Scientist: The target is the ribonuclease VapC from Thermoproteus.

Target sequence: MRLAVDTSVVLATLEGTTDALLEYAKRGWRLYITEYNLTEVMYVLCRRLGAEAARRAVERLLNSRTLRPYPAADLHGEAAMCKCRHAISLPDCYTIALARRLNTRALFMREKELEKALKRGELADIVQFV

Starting binder: EEELTEEEKKRKLKFMAEILLMREFMRFKRRYPDVDASDILEEAQRELREIIVEAEAEDDYDEFQRKLKKLAKKFKKSVEKKDKEKKKK

Here is the predicted structure of the unmutated complex.
């Protein structure tokens, strides 16, 4: 079983706001994050921990192969179209593009712009909230 | 047969342990931003690697969880002590 994971869920799990990634890991799920979203995770950690600690933290998260990076280069077109059509962030669009590529769902923390898109009947087949 | 191999168990344990330790470090970095806890974090990560190796060898996840909680408490005390020393004066 596979799931595409947004930047917000990784950071929220690290901050303790949710246990979502821990629960999916316990269940043996394979978790994927785009390289673009991973860059966002890394820079947020850099500002909180410093560059070296951030680099090591991301390296250790990936070393278990439970959270797996996916090349962003394959997703640019799909992410661009998503950004063109929906009032959501570009990193969110990469996570959605990944989910479509893997034929699975994209896991997000709740946010207003994604909820608005769902109300319009957009992205309902892809977006999953924690 | 069940496909939850020993290797897969070890990978999940490592992932969860890294998240839990980083969670504590981030919490303390936010609370004590002026305290340099880099040495304390590195020592905690070294101890975590040893705890993971022991858990893998003994296949005793309850003991692993106990040791992880103890490590988190040790890390917290070390950072708080360093913060109190810095705030004197």
């Amino acid at each position: 079983m596979r799931l595409a994971v947004d930047t917000s869920v990784v950071l929220a799990t690290l901050e303790g706001t949710t246990d979502a990634l821990l629960e999916y890991a316990k269940r043996g799920w394979r978790l994927y994050i785009t390289e673009y979203n991973l860059t966002e995770v890394m820079y947020v950690l850099c500002r909180r921990l410093g560059a070296e600690a951030a680099r090591r933290a991301v390296e250790r998260l990936l070393n278990s192969r439970t959270l797996r990076p996916y090349p962003a280069a394959d997703l640019h077109g799909e992410a661009a179209m998503c950004k063109c059509r929906h009032a959501i962030s570009l990193p969110d669009c990469y996570t959605i593009a990944l989910a479509r590529r893997l034929n699975t769902r994209a896991l997000f923390m709740r946010e207003k712009e994604l909820e608005k898109a769902l109300k319009r009947g957009e992205l309902a087949d892809i977006v999953q909230f924690v | 047969e069940e496909e939850l191999t020993e290797e897969e168990k070890k990978r999940k344990l490592k992932f969860m342990a890294e998240i839990l330790l980083m969670r504590e470090f981030m919490r303390f970095k936010r609370r004590y931003p002026d305290v340099d806890a880099s040495d304390i974090l590195e020592e905690a990560q070294r101890e975590l690697r040893e705890i993971i190796v022991e858990a893998e060898a003994e296949d005793d996840y309850d003991e692993f969880q106990r040791k992880l909680k103890k490590l988190a408490k040790k890390f917290k005390k070390s950072v708080e002590k360093k913060d109190k020393e810095k705030k004197k004066k």

Colleague: All structures and binding outcomes here are computed, and none is measured.

Scientist: What does E1→M do to the binder?

Colleague: It is predicted to be neutral, so the starting design remains the baseline. The glutamate has no stable partner, and methionine only grazes target R27.

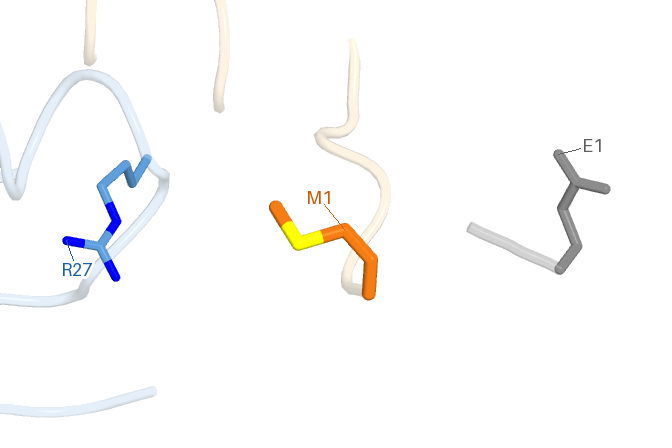
E1→M near target R27, with the old binder overlaid on the new pose, the old side chain gray, the new one orange and the target blue. In every panel, a dashed line is a polar contact in that particular model; the description keeps to bonds found in a majority of the models.

Scientist: What about I19→T, R23→H and K29→E?

Colleague: The predicted effect is strongly negative, with no reliable binding pose. In the baseline, I19 nestles against target T13, L14, L22 and L61, and K29 against L49. R23 hydrogen-bonds to the backbone of target T13 and T18 and forms a salt bridge with D19. Any of the three substitutions could be responsible.

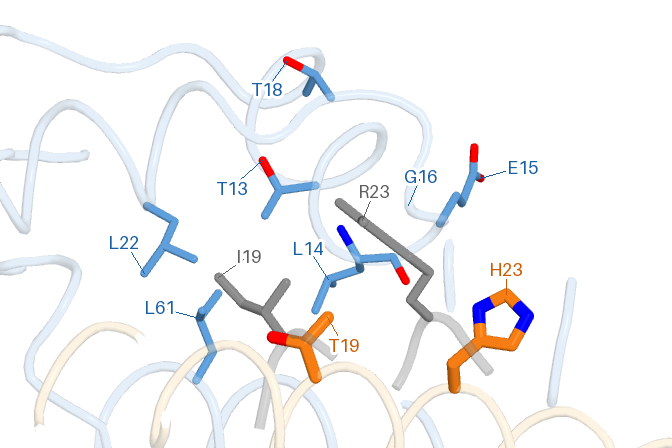
R23→H and I19→T beside target T13, L14, T18, L22 and L61.

Scientist: And K14→L, M26→Q and R30→Q?

Colleague: Together they are predicted to be harmless, though the baseline stays. Binder L14 reaches target S64, and Q30 removes a positive charge near target R48. Q26 gives up some hydrophobic packing but hydrogen-bonds to target R48 and the L14 backbone, so gains and losses may cancel.

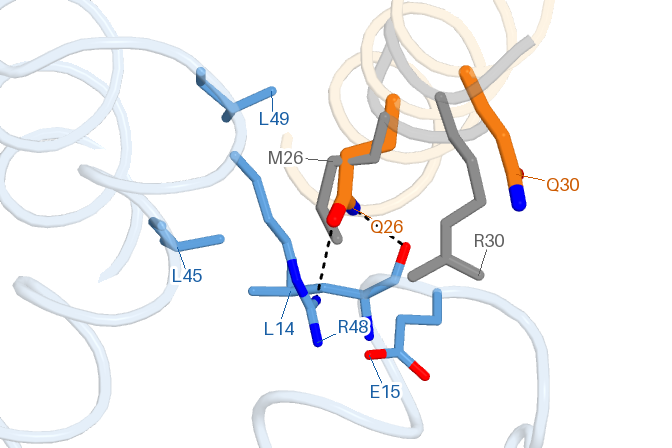
M26→Q and R30→Q near target L14, L45, R48 and L49.

Scientist: How does R23→H fare with K29→L?

Colleague: That design is predicted to bind far worse, again without a dependable pose. Histidine is shorter and mostly uncharged, so it probably cannot replace arginine's bonds, although position 29 changes too.

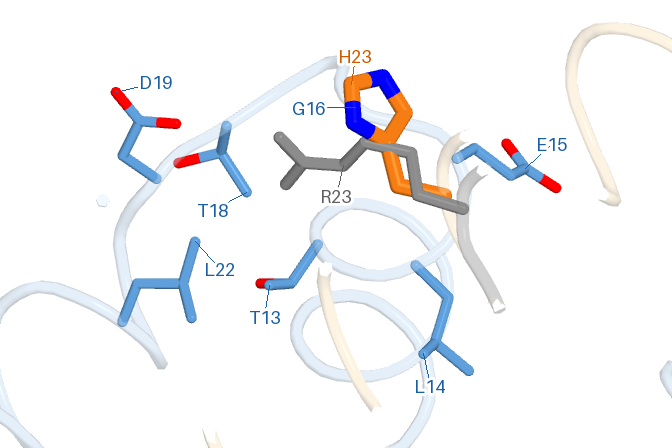
R23→H beside target T13, T18 and D19.

Scientist: What comes of F15→T and E18→D?

Colleague: The pair is predicted to be deleterious. F15 lies against target L21, A25, L61, S64, T66 and L67, while threonine reaches only A25 and T66. D18 keeps the salt bridge to target R60, and both new residues add hydrogen bonds, but these apparently cannot make up for the ring.

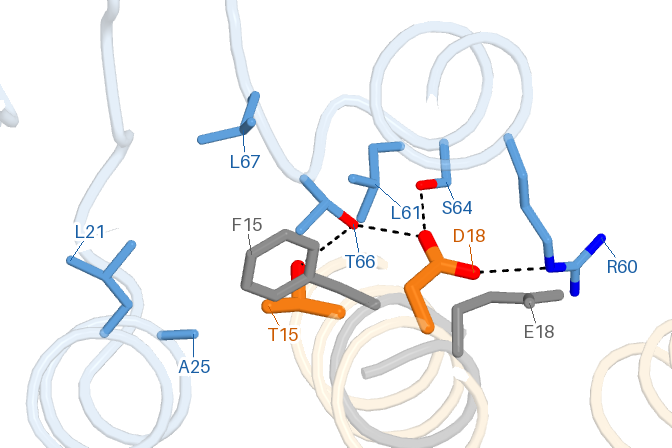
F15→T and E18→D among target L21, A25, R60, L61, S64 and T66.

Scientist: Suppose we take F15→M and R23→K.

Colleague: The predicted effect is very negative, and no convincing pose emerges. Methionine stays hydrophobic and lysine stays positive, but the flat ring and arginine's branched hydrogen-bonding tip are gone. Either may matter.

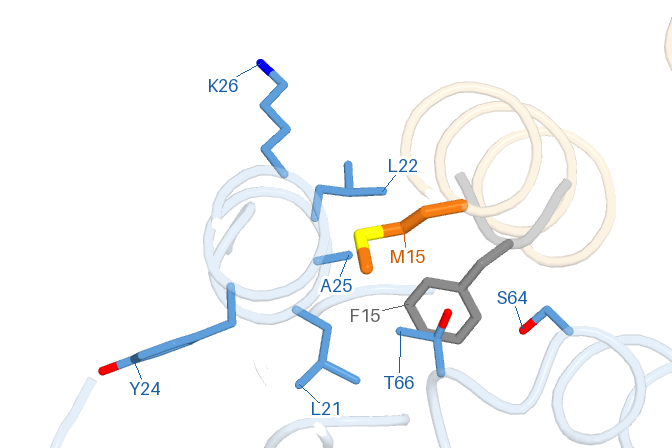
F15→M near target L21, A25 and T66, with the variant overlaid on the earlier pose.

Scientist: What of I19→F, R23→E and K29→R?

Colleague: They are predicted to be very harmful, leaving the pose uncertain. Glutamate would put a negative charge near target D19, and phenylalanine may crowd the space isoleucine fills.

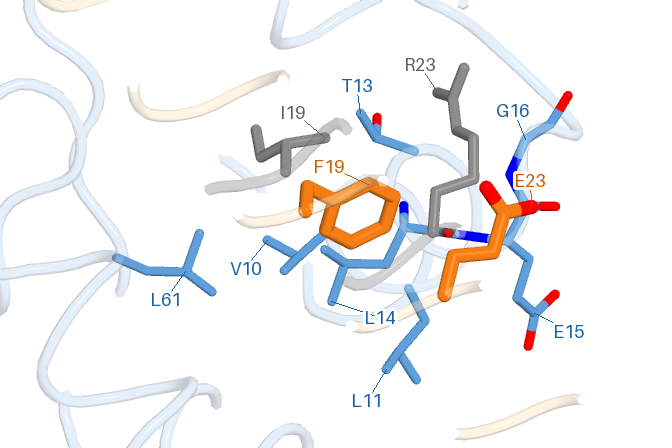
R23→E and I19→F near target T13, L14 and L61, with the variant overlaid on the earlier pose.

Scientist: And K14→P, L20→I and R23→Y?

Colleague: Predicted binding is much worse, with no trustworthy pose. Binder K14 and L20 hardly meet the target, but proline could disrupt the first helix, and tyrosine cannot supply the salt bridge to target D19.

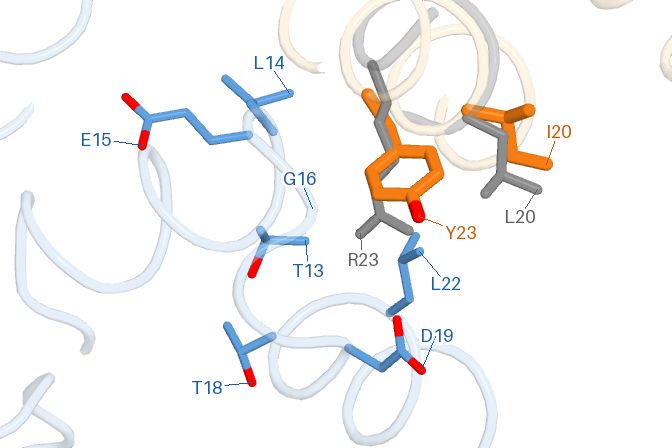
R23→Y and L20→I near target T13, T18, D19 and L22.

Scientist: What happens with K12→V, F25→H and M26→L?

Colleague: The predicted effect is positive, and this becomes the baseline. V12 still touches target A25 and K26, and H25 still touches L49. Binder L26 keeps methionine's contacts with target L14, L45 and L49 and adds R48. Leucine may fit this hydrophobic patch better, and valine removes a positive charge beside target K26, but the credit is shared.

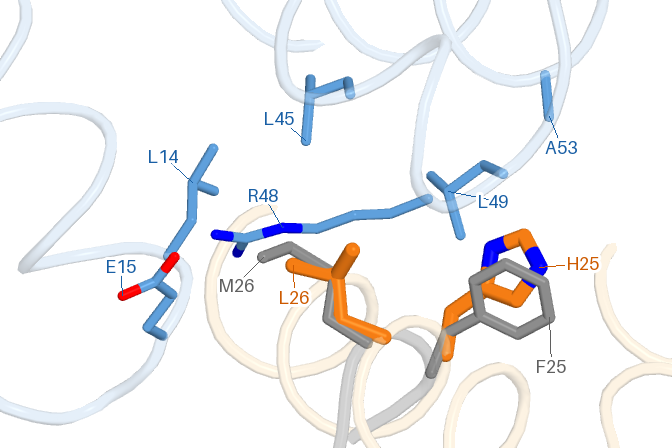
M26→L and F25→H against target L14, L45, R48 and L49.

Scientist: How about L4→Y, F15→Y and Q45→K?

Colleague: These are predicted to be strongly deleterious. Y4 gains a hydrogen bond to the backbone of target K26, but K45 replaces a hydrogen bond to target R60 with a like charge. Y15 occupies much the same site as phenylalanine, where its hydroxyl may be unwelcome among leucines.

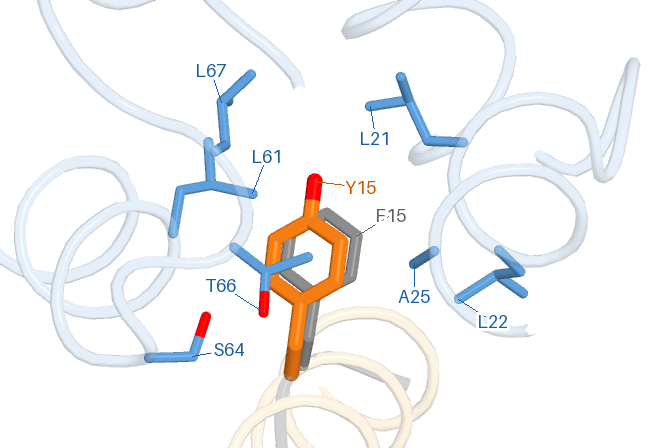
F15→Y among target L21, A25, L61, T66 and L67.

Scientist: And L4→E with F15→L?

Colleague: This design is predicted to bind worse. E4 loses contact with target G28. Binder L15 touches target L22, S64 and T66 but lets go of L21, A25 and L67, suggesting that hydrophobicity alone does not replace the ring's shape.

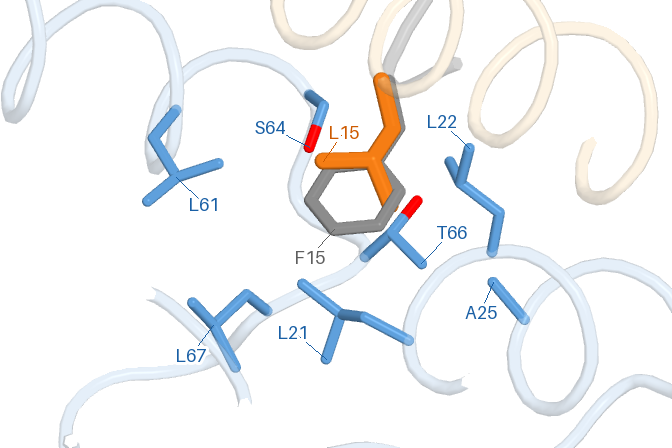
F15→L among target L21, L22, A25, T66 and L67.

Scientist: What do L4→M, R23→M and L41→K give?

Colleague: A negative predicted effect. M4 still meets target G28, and position 41 has little contact to lose. M23 touches only target L14, forfeiting the backbone hydrogen bonds and salt bridge, which is the likeliest cause.

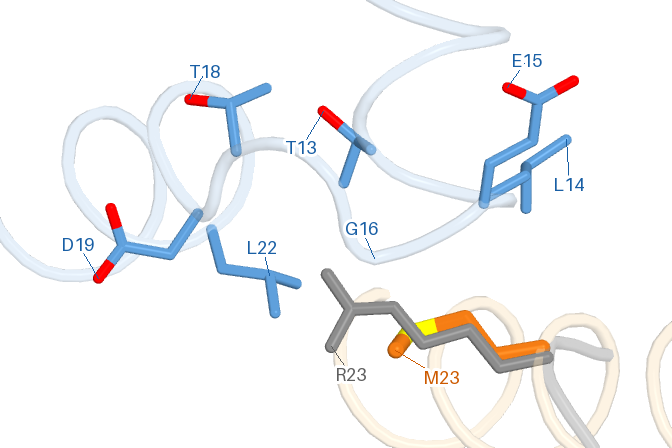
R23→M beside target T13, L14, T18 and D19.

Scientist: What about E18→K and I19→L?

Colleague: They are predicted to be very harmful. L19 touches the same target residues as isoleucine, so its contacts explain little. K18 puts a positive charge against target R60, a plausible penalty, and binder V12 and M16 both lose target K26.

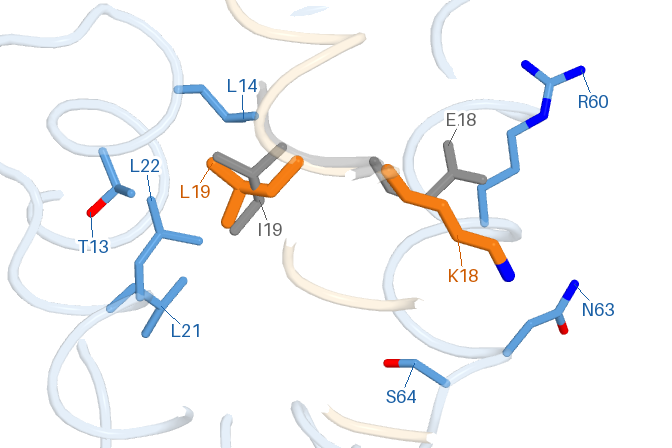
I19→L and E18→K near target T13, L14, L22 and R60.

Scientist: And F28→V alone?

Colleague: It is predicted to be beneficial and joins the baseline. Neither side chain makes lasting contact with the target, so the contacts do not explain why.

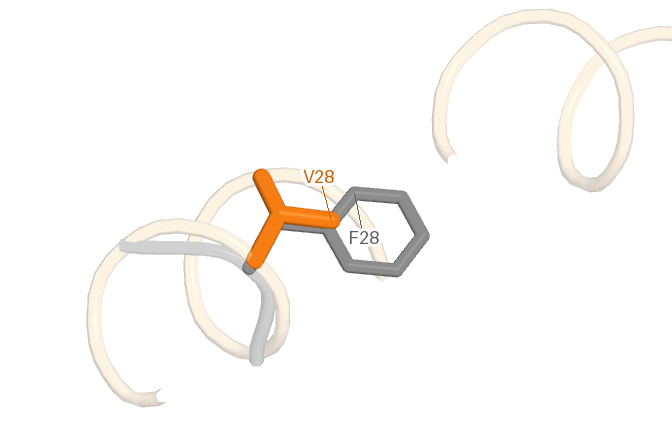
F28→V, with no target residue close enough to draw.

Scientist: How do E1→M and Q45→L fare?

Colleague: The design is predicted to bind better, and both carry forward. Binder M1 rests on target K26. Binder L45 loses glutamine's hydrogen bond but still lies against target R60, while binder E42 gains a salt bridge to target R56. The earlier neutral result for E1→M points toward position 45, though that was on a different baseline.

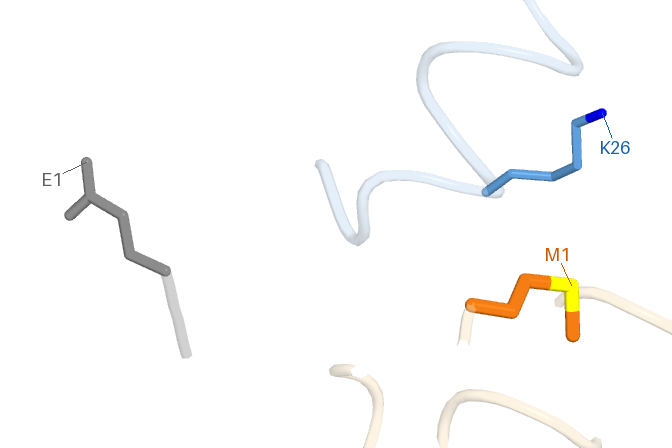
E1→M beside target K26, with the old binder overlaid on the new pose.

Scientist: What follows from I19→E and L26→F?

Colleague: The predicted effect is severely negative, with no credible pose. Glutamate would bring a charge among the target's leucines, and phenylalanine may be too bulky at 26.

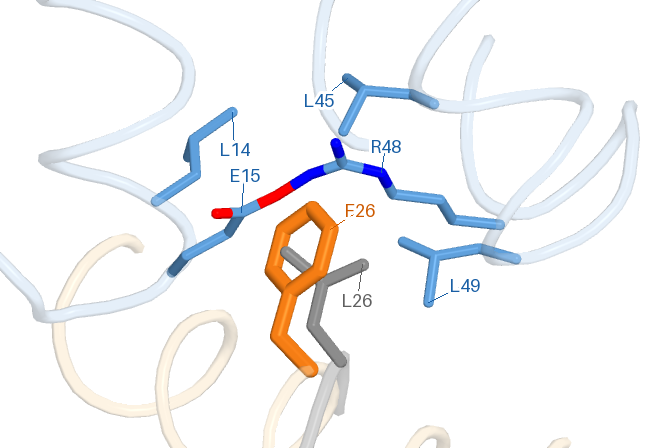
L26→F near target L14, L45, R48 and L49.

Scientist: And L26→T with L45→E?

Colleague: They are predicted to be highly deleterious. Binder E45 forms salt bridges with target R56 and R60, but E42 loses its own. T26 only brushes target L49, so leaving that patch unfilled probably outweighs the new charge pairs.

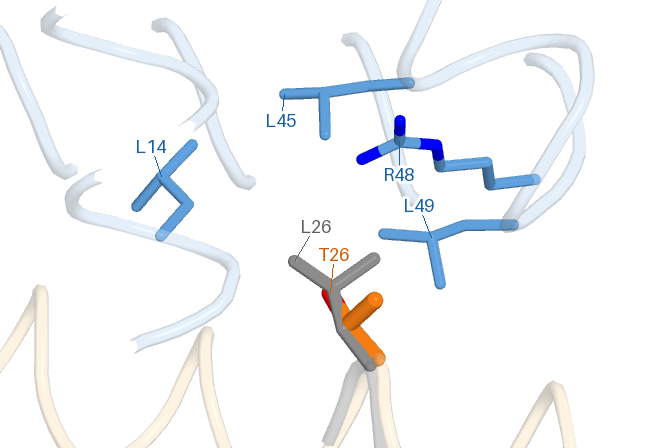
L26→T near target L14, L45, R48 and L49.

Scientist: What about M22→V and R49→D?

Colleague: They are predicted to be helpful, and both enter the baseline. V22 keeps target L14 but gives up A57, R60 and L61, while binder F15 and E18 pick up L61. Binder R49 has no regular partner, whereas D49 forms a salt bridge with target R60. That may drive the gain, though neither substitution appears alone.

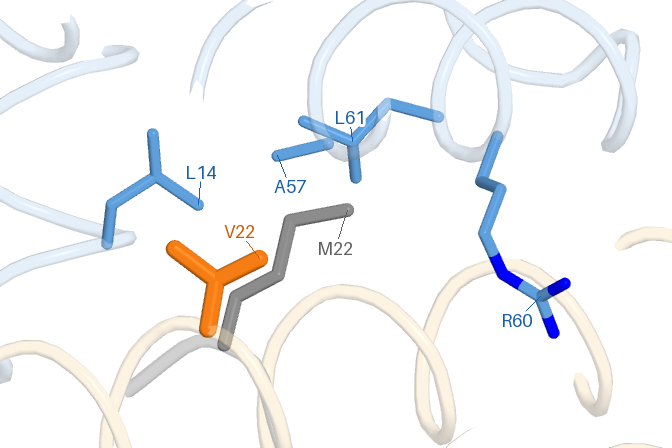
M22→V near target L14, A57, R60 and L61.

Scientist: Which design is best overall?

Colleague: That one, which is predicted to bind far better than the start, with a confidently modelled interface. It carries E1→M, K12→V, M22→V, F25→H, M26→L, F28→V, Q45→L and R49→D.

Final binder: MEELTEEEKKRVLKFMAEILLVREHLRVKRRYPDVDASDILEEALRELDEIIVEAEAEDDYDEFQRKLKKLAKKFKKSVEKKDKEKKKK

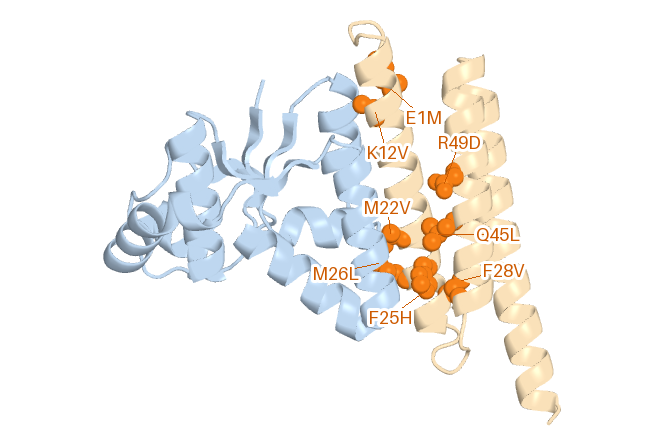
The final complex, with the target pale blue, the binder pale orange and side chains that differ from the start as orange spheres.

Scientist: So what does this target want from a binder?

Colleague: The predictions favor a first helix carrying phenylalanine at 15 for the site around target L21, A25 and L67, isoleucine at 19 against target L14 and L22, and leucine at 26 against target L45 and L49, where methionine or glutamine also seems tolerated. At 23 they favor arginine, bonding to the target backbone and D19. Around target R56 and R60, they favor acidic binder residues at 18, 42 and 49, with leucine at 45.

They argue against replacing F15, I19 or R23, even conservatively, against threonine or phenylalanine at 26, and against lysine at 18 or 45. Those warnings are inferences, since each comes from designs with several substitutions.